User: What chemical problem does this site on a bacterial flavodoxin family protein pose for a minibinder?
Target sequence: MKILGIACSPRKNKTTAAAVKAALAAAKDAAPGVKTQLIELAGLDVKGCVACGKCMKKPECAHKDDFMKVLVPALMDPDLAGVIVGSPVYFQGMTWLAKIFFDRAVLLRRNGFILRDKVAGAISVGNARNGGQELTLQAMHAAMLCQDMIVVSDGRPSAHLGGTLINTKNSIEGDDMGLATARGTGARVAQVAAMIQASRA
Starting binder: GEDDEEDDKELEKVIRRFLRRANKKFSKGASKKKDKKIAKLLKRKWRRTKKYGQTVARFAQWLDVIVDSLDKKQYDKFLDYLEDDDN

Backbone model:
């Protein structure tokens, strides 16, 4: 089964990508046969939804961009069992890139709730402890629930809203508490995905 | 439980449709050898994923997106993805 990480920072290979990678590594270690994939939105051609309605009956979009060419094939992959979405805190919320992702993902809901019962975990990186990470996580959870996904915590011992990390000089390596929450989120996504798989066998 | 014989018949139809559409869009002509190889890889993918609550209808939607959305270079990468034994 596959766990997909999506890093929604406009900065490629920085703290958000590092946090999502840490969660994916923990997911891979949490259950046998877990595969991981990372998609960074940085550098992709992803346009905002224009509410045209073309996706109402088929998984088609007016935009012929990287959302359709990269994200939709990965999200519709029959191996997909869970999704981890990471965003930096931009003004107490998710990035415009994360919002584009969630808005455009309505295509999946409209075409049979493709993400229904997939496990979802959220990760946010701020510039300070208590720096808007929780508000960002809650906004992402709301969008995930509208896909009928199973949203998880960052697991024990913290068991809060997901990954909450601090960017210090373009690094999360000194944030042991934050890294534990990112790893816990990844592990929890894989564990719950494995429980769902076992219930269907 | 699902009727596996009925799913197998429907899966064969889905794979034939996919190969016709993919060959029209990405190839200048069909190859029986290449088509048989891709069909084997798609059947392998189906067998490995049907236990995740996958339906033949959902599998068909995925393949339709592959043909509709990808260019030739991306389609070749998709075939490499299918050939990877971990997928």
């Amino acid at each position: 089964m596959k766990i997909l990480g999506i890093a929604c920072s406009p900065r490629k290979n920085k703290t958000t990508a590092a946090a999502v990678k840490a969660a994916l590594a923990a997911a891979k270690d949490a259950a046998p046969g877990v595969k991981t994939q990372l998609i960074e939105l940085a550098g992709l051609d992803v346009k905002g939804c224009v509410a045209c309605g073309k996706c109402m009956k088929k998984p088609e979009c007016a935009h012929k961009d990287d959302f359709m060419k990269v994200l939709v094939p990965a999200l519709m992959d029959p191996d997909l069992a869970g999704v981890i979405v990471g965003s930096p805190v931009y003004f107490q919320g998710m990035t415009w890139l994360a919002k584009i992702f969630f808005d455009r993902a309505v295509l999946l809901r409209r075409n049979g709730f493709i993400l229904r019962d997939k496990v979802a975990g959220a990760i946010s990186v701020g510039n300070a402890r208590n720096g808007g990470q929780e508000l960002t996580l809650q906004a992402m959870h709301a969008a995930m629930l509208c896909q009928d996904m199973i949203v998880v915590s960052d697991g024990r011992p913290s068991a809060h809203l997901g990954g909450t990390l601090i960017n210090t000089k373009n690094s999360i390596e000194g944030d042991d508490m934050g890294l534990a929450t990112a790893r816990g989120t990844g592990a929890r996504v894989a564990q719950v995905a494995a429980m769902i798989q076992a219930s269907r066998a | 439980g699902e009727d596996d014989e009925e799913d197998d018949k429907e899966l064969e139809k889905v794979i034939r449709r996919f190969l016709r559409r993919a060959n029209k869009k990405f190839s200048k002509g069909a190859s029986k050898k290449k088509d048989k190889k891709i069909a084997k890889l798609l059947k392998r993918k189906w067998r490995r994923t049907k236990k995740y609550g996958q339906t033949v209808a959902r599998f068909a939607q995925w393949l339709d997106v592959i043909v509709d959305s990808l260019d030739k270079k991306q389609y070749d990468k998709f075939l490499d993805y299918l050939e990877d034994d971990d997928n």

Advisor: The surface mixes greasy and charged groups, so a binder has to cover one kind without stranding the other. The target's Pro73, Met76 and Pro78 offer nonpolar surface right beside the acidic Asp77 and Asp79, with Lys69 and Gln197 farther out. The starting binder meets them with its second, third and fourth helices and adjoining loops. All structures and binding effects here are computed, not measured.

User: Would you expect W62K to help this binder engage the target?

Advisor: No, it should hinder engagement severely, and no reliable bound arrangement is predicted. Trp62, on the binder's third helix, lies against the target's Met76, Asp77 and Pro78 and hydrogen-bonds to the backbone of Pro73. A slender, charged lysine probably cannot replace that broad ring. The starting design remains the current lead.

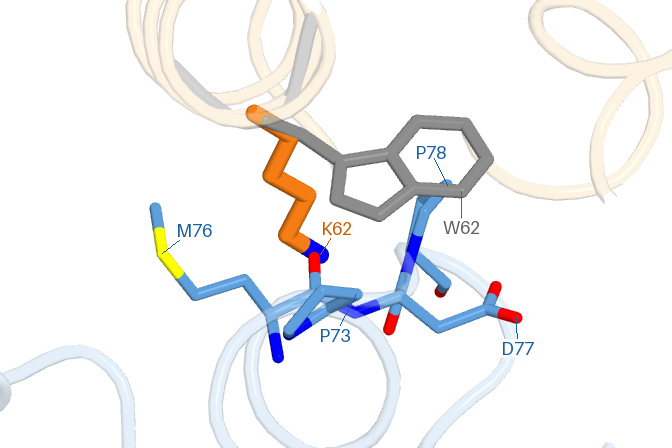
W62K laid onto the starting pose near the target's Pro73, Met76, Asp77 and Pro78, with the old side chain gray, the new one orange and target residues blue. Throughout, dashed lines are the polar contacts of just the one model drawn; the description keeps to bonds found in a majority of the models.

User: Is the K51Y variant predicted to bind the target more strongly?

Advisor: No, it appears to bind far more weakly, and its placement is uncertain. Lys51, in a binder loop, only grazes the target's Gln197 and Arg200, so its contacts do not explain so large a loss. Lysine stays.

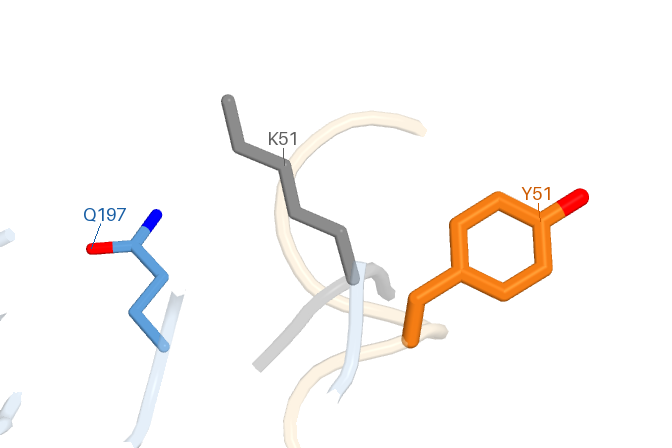
K51Y beside the target's Gln197.

User: True or false: S69Y strengthens binding to the target.

Advisor: False; predicted binding gets much weaker, with no dependable docked structure. Ser69, on the binder's third helix, rests against the target's Met68. A much larger ring may be hard to fit without disturbing how the helix sits, so the serine is kept.

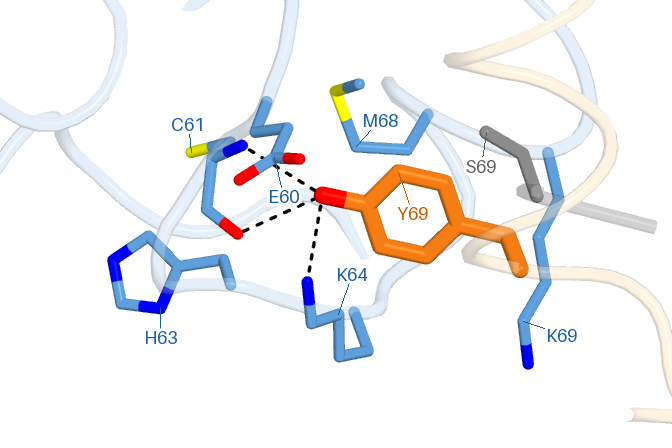
S69Y among the target's Glu60, Cys61, His63, Lys64, Met68 and Lys69.

User: Assess whether the Y52H variant is likely to gain or lose affinity for the target.

Advisor: Likely to gain affinity, by prediction. The binder's loop residue Tyr52 touches the target's Met1 and Gln197 and hydrogen-bonds to the Met1 backbone, while its own backbone bonds to Arg200. His52 gives up Met1 and Arg200, instead resting on Gln197 and hydrogen-bonding to it. The smaller, polar ring may suit that neighbor better. This variant becomes the current lead.

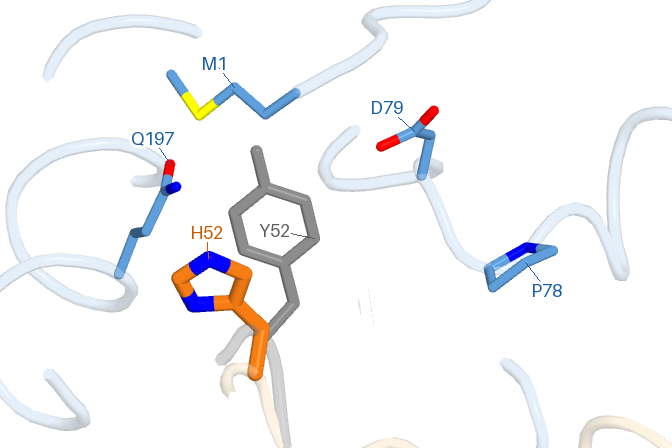
Y52H with the target's Met1, Pro78, Asp79 and Gln197.

User: If Y81W were made, would you call the result a stronger or weaker binder?

Advisor: Weaker, in the model. Tyr81, on the binder's fourth helix, both touches and hydrogen-bonds to the target's Asp77. Tryptophan keeps the touch but loses the bond, and its extra bulk may be awkward at this polar spot. The change is dropped.

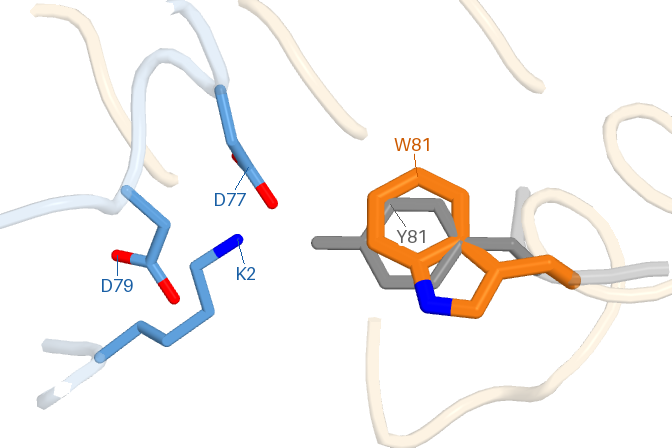
Y81W near the target's Lys2, Asp77 and Asp79.

User: Would you expect Q74H to help this binder engage the target?

Advisor: Yes, it should help, according to the prediction. On the binder's fourth helix, both glutamine and histidine lean on the target's Lys69. With histidine, the binder's Asp71 gains a salt bridge to that lysine, while the backbone of its Asp86 loses a hydrogen bond to the target's Lys35. The ring may help position Lys69 for charge pairing. Q74H joins Y52H in the current lead.

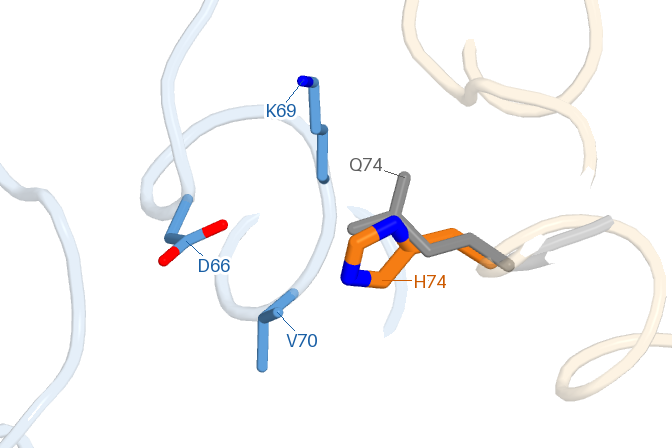
Q74H with the target's Asp66, Lys69 and Val70.

User: Is the L70M variant predicted to bind the target more strongly?

Advisor: No, it appears comparable. The binder's loop residue Leu70 touches the target's Lys69, whereas methionine reaches Pro73. The binder's Val65 also picks up Pro73 as its Ile66 lets go. Nonpolar contact seems merely redistributed, and leucine stays.

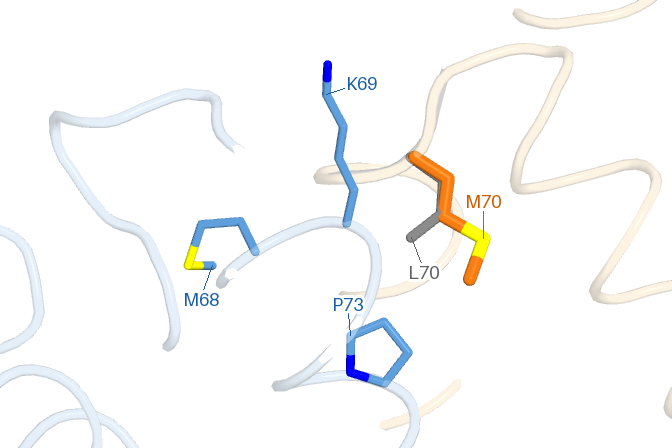
L70M near the target's Met68, Lys69 and Pro73.

User: True or false: Q61M strengthens binding to the target.

Advisor: False; computed binding is essentially unchanged. Gln61, on the binder's third helix, touches the target's Met76 and hydrogen-bonds to the Asn111 backbone. Methionine keeps Met76 and trades the bond for contact with Pro59, while the binder's Asp86 regains its backbone bond to Lys35. The exchange looks even, and glutamine is retained.

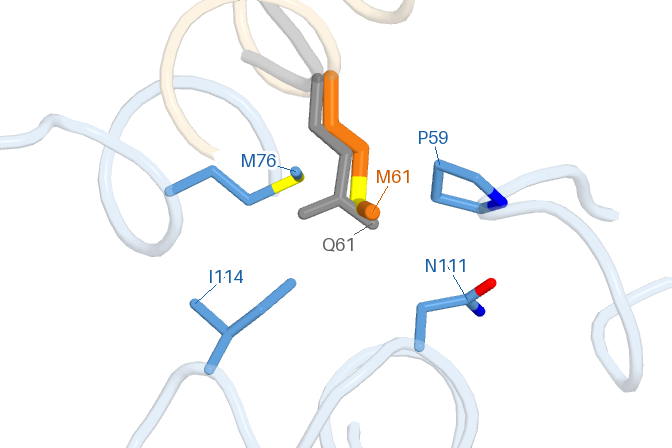
Q61M among the target's Pro59, Met76, Asn111 and Ile114.

User: Assess whether H52N/R58S/H74V is likely to gain or lose affinity for the target.

Advisor: Likely to lose a great deal of predicted affinity. Where His52 rests on the target's Gln197, Asn52 hydrogen-bonds to Gln197, Arg200 and the Pro78 backbone. But on the binder's third helix, Ser58 holds nothing steadily, whereas Arg58 bonds to the target's Gly112 backbone and touches Ile114. Val74 hardly reaches Lys69, and the binder's Asp71 loses its salt bridge. These losses plausibly outweigh the new bonds, though no single change can be blamed. None is kept.

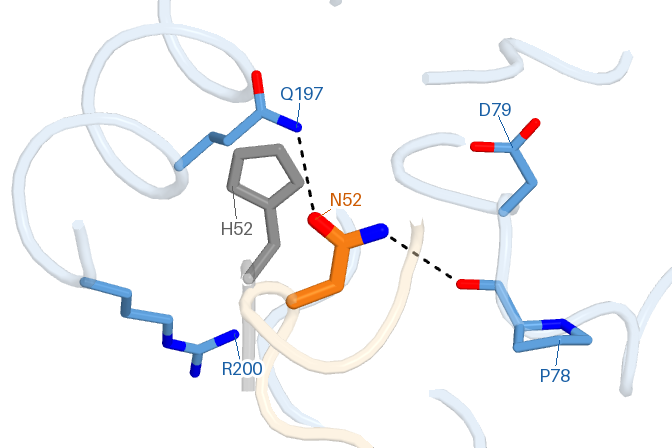
H52N with the target's Pro78, Asp79, Gln197 and Arg200.

User: If T49I were made, would you call the result a stronger or weaker binder?

Advisor: Neither; it is modelled as comparable to before. Thr49, on the binder's second helix, touches the target's Pro78 and Asp79, while isoleucine touches only Pro78. The binder's Lys45 and Phe59 slip off that proline, and its Arg58 switches backbone partners from Gly112 to Met76. The greasier side chain seems to displace its neighbors for no net gain, so threonine stays.

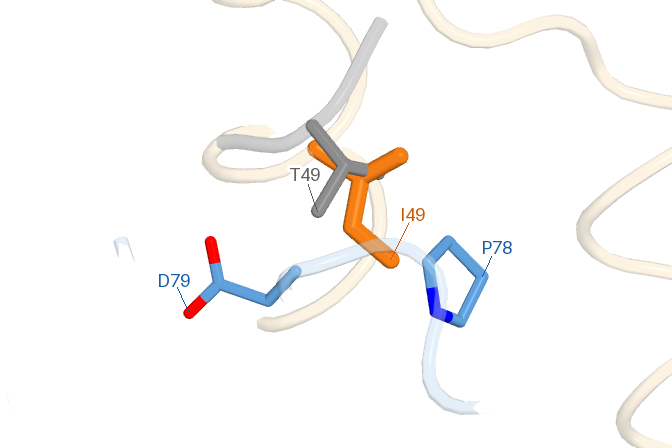
T49I beside the target's Pro78 and Asp79.

User: Would you expect H52N/R58F/Q61V to help this binder engage the target?

Advisor: No, it is expected to hinder engagement badly. Asn52 replaces the histidine's packing with hydrogen bonds to the target's Asp79 and Gln197. Phe58 covers Met76, Pro78 and Ile114 but cannot make arginine's bond to Gly112. Val61 scarcely reaches Met76 and loses the bond to Asn111. Giving up both links to that target loop may be costly, but the changes are not separated. The current lead stands.

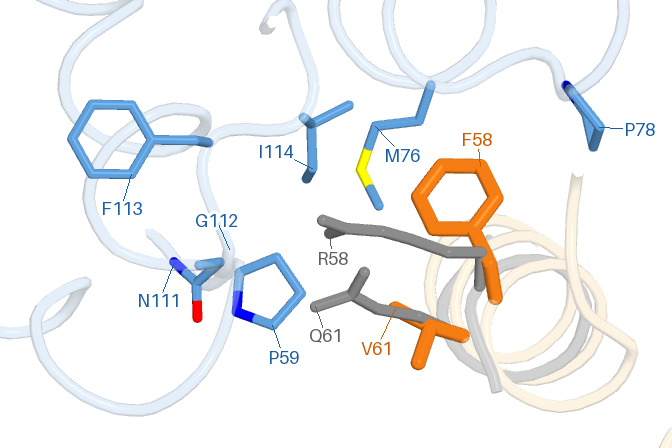
R58F and Q61V near the target's Pro59, Met76, Pro78, Asn111, Gly112, Phe113 and Ile114.

User: Is the K45A/R58Y/S69Y variant predicted to bind the target more strongly?

Advisor: No, it appears to bind much more weakly. Alanine, on the binder's second helix, forfeits Lys45's salt bridges to the target's Asp77 and Asp79. Tyr58 bonds to the backbone of Met76 instead of Gly112. Tyr69 adds contact with Glu60 and Lys64 and a bond to the Cys61 backbone, while the binder's Gln61 loses Asn111. Lost charge pairing is a plausible cause, but S69Y also fares badly alone, so the blame is unclear. All are discarded.

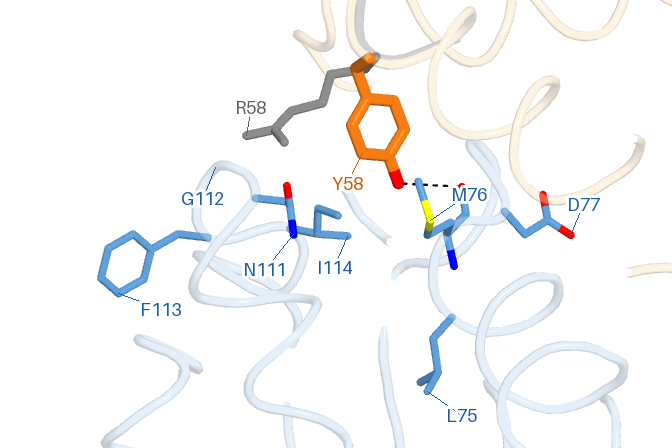
R58Y near the target's Leu75, Met76, Asp77, Asn111, Gly112, Phe113 and Ile114.

User: True or false: K9R/Q54M/Y81Q strengthens binding to the target.

Advisor: True, predicted binding improves. Position 9, on the binder's first helix, has no lasting target contact either way. In the loop, Met54 touches the target's Pro78 as glutamine does, offering a more nonpolar partner. Gln81 gives up tyrosine's hydrogen bonds to Lys2 and Asp77 and rests on Gln37. The binder's Asp85 now forms a salt bridge with Lys2, despite nearing the like-charged Asp77.

Since tyrosine's bonds are dispensable here, the earlier Y81W loss may owe more to bulk. No change earns the credit alone, and all three enter the current lead.

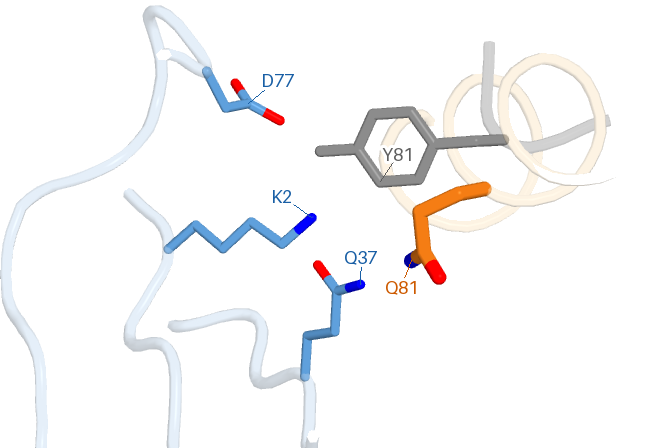
Y81Q with the target's Lys2, Gln37 and Asp77.

User: Assess whether Q61M is likely to gain or lose affinity in this new background.

Advisor: Likely neither; predicted affinity probably holds. Methionine again keeps the target's Met76 and exchanges the Asn111 bond for contact with Pro59. The binder's His52 also reaches the target's Ala201, to no evident benefit. Gln61 stays.

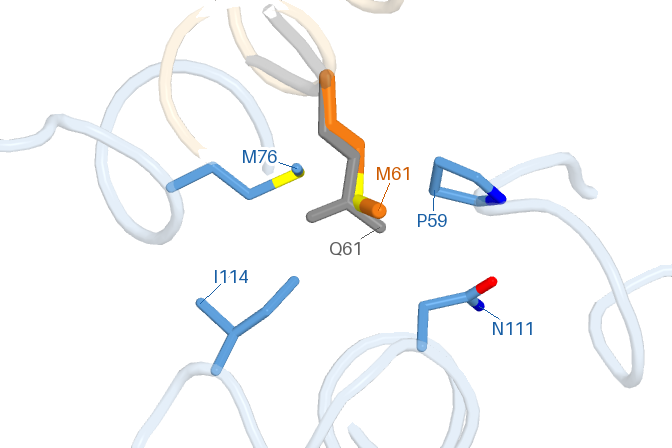
Q61M with the target's Pro59, Met76, Asn111 and Ile114.

User: If W62I were made, would you call the result a stronger or weaker binder?

Advisor: Far weaker by prediction, with no trustworthy placement on the target. Isoleucine is nonpolar, but it lacks tryptophan's broad face for Met76, Asp77 and Pro78 and its ring NH for the Pro73 backbone. Together with W62K, this suggests the position needs that shape, that hydrogen bond, or both. Trp62 is kept.

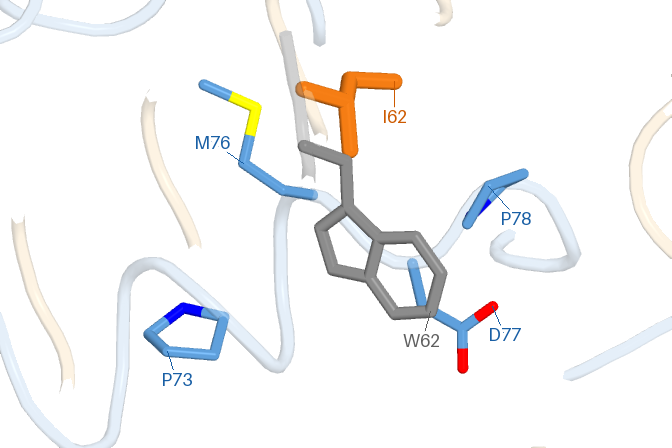
W62I near the target's Pro73, Met76, Asp77 and Pro78.

User: Would you expect D3S/E6K/Q61M to help this binder engage the target?

Advisor: No, modelled engagement seems unaffected. Positions 3 and 6, on the binder's first helix, make no stable target contact before or after, and Met61 repeats its trade of Asn111 for Pro59. Making that helix less acidic appears to add nothing, and the current lead is unchanged.

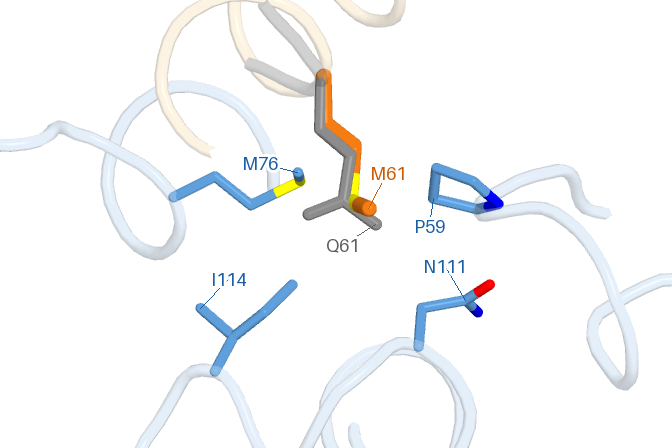
Q61M beside the target's Pro59, Met76, Asn111 and Ile114.

User: Which design comes out best, and what does this target want from a binder?

Advisor: The best carries K9R/Y52H/Q54M/Q74H/Y81Q. It is predicted to bind far better than the start, with a confidently modelled interface.
Final binder: GEDDEEDDRELEKVIRRFLRRANKKFSKGASKKKDKKIAKLLKRKWRRTKKHGMTVARFAQWLDVIVDSLDKKHYDKFLDQLEDDDN

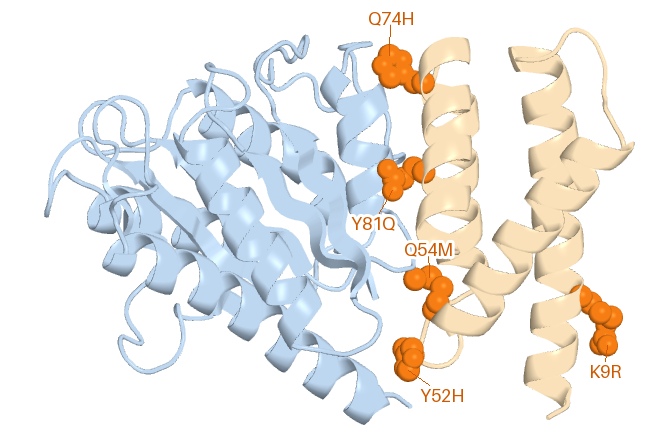
The whole final complex, with the target pale blue, the binder pale orange and side chains that differ from the start as orange spheres.

The predictions favor tryptophan at binder position 62, spanning the target's Met76 to Pro78 and bonding to the Pro73 backbone. Around it, the binder's nonpolar Met54, Phe59, Val65 and Ile66 cover the target's prolines and Met76.

At the rim, they favor complementary charges: the binder's Lys45 and Arg48 against the target's acidic Asp77 and Asp79 patch, Asp71 against Lys69, and Asp85 against Lys2. Histidine suits binder positions 52, by the target's Gln197, and 74, by Lys69. Glutamine works at 81, at least alongside its companion changes. Arg58 is worth keeping for its reach to the target's Gly112, though it is only ever replaced in combinations.

Binder positions 49, 61 and 70 tolerate the nonpolar swaps tried, without predicted gain. The predictions argue against lysine or isoleucine at 62, tyrosine at 51 or 69, and tryptophan at 81, and they caution against trading away salt bridges or backbone hydrogen bonds in several places at once.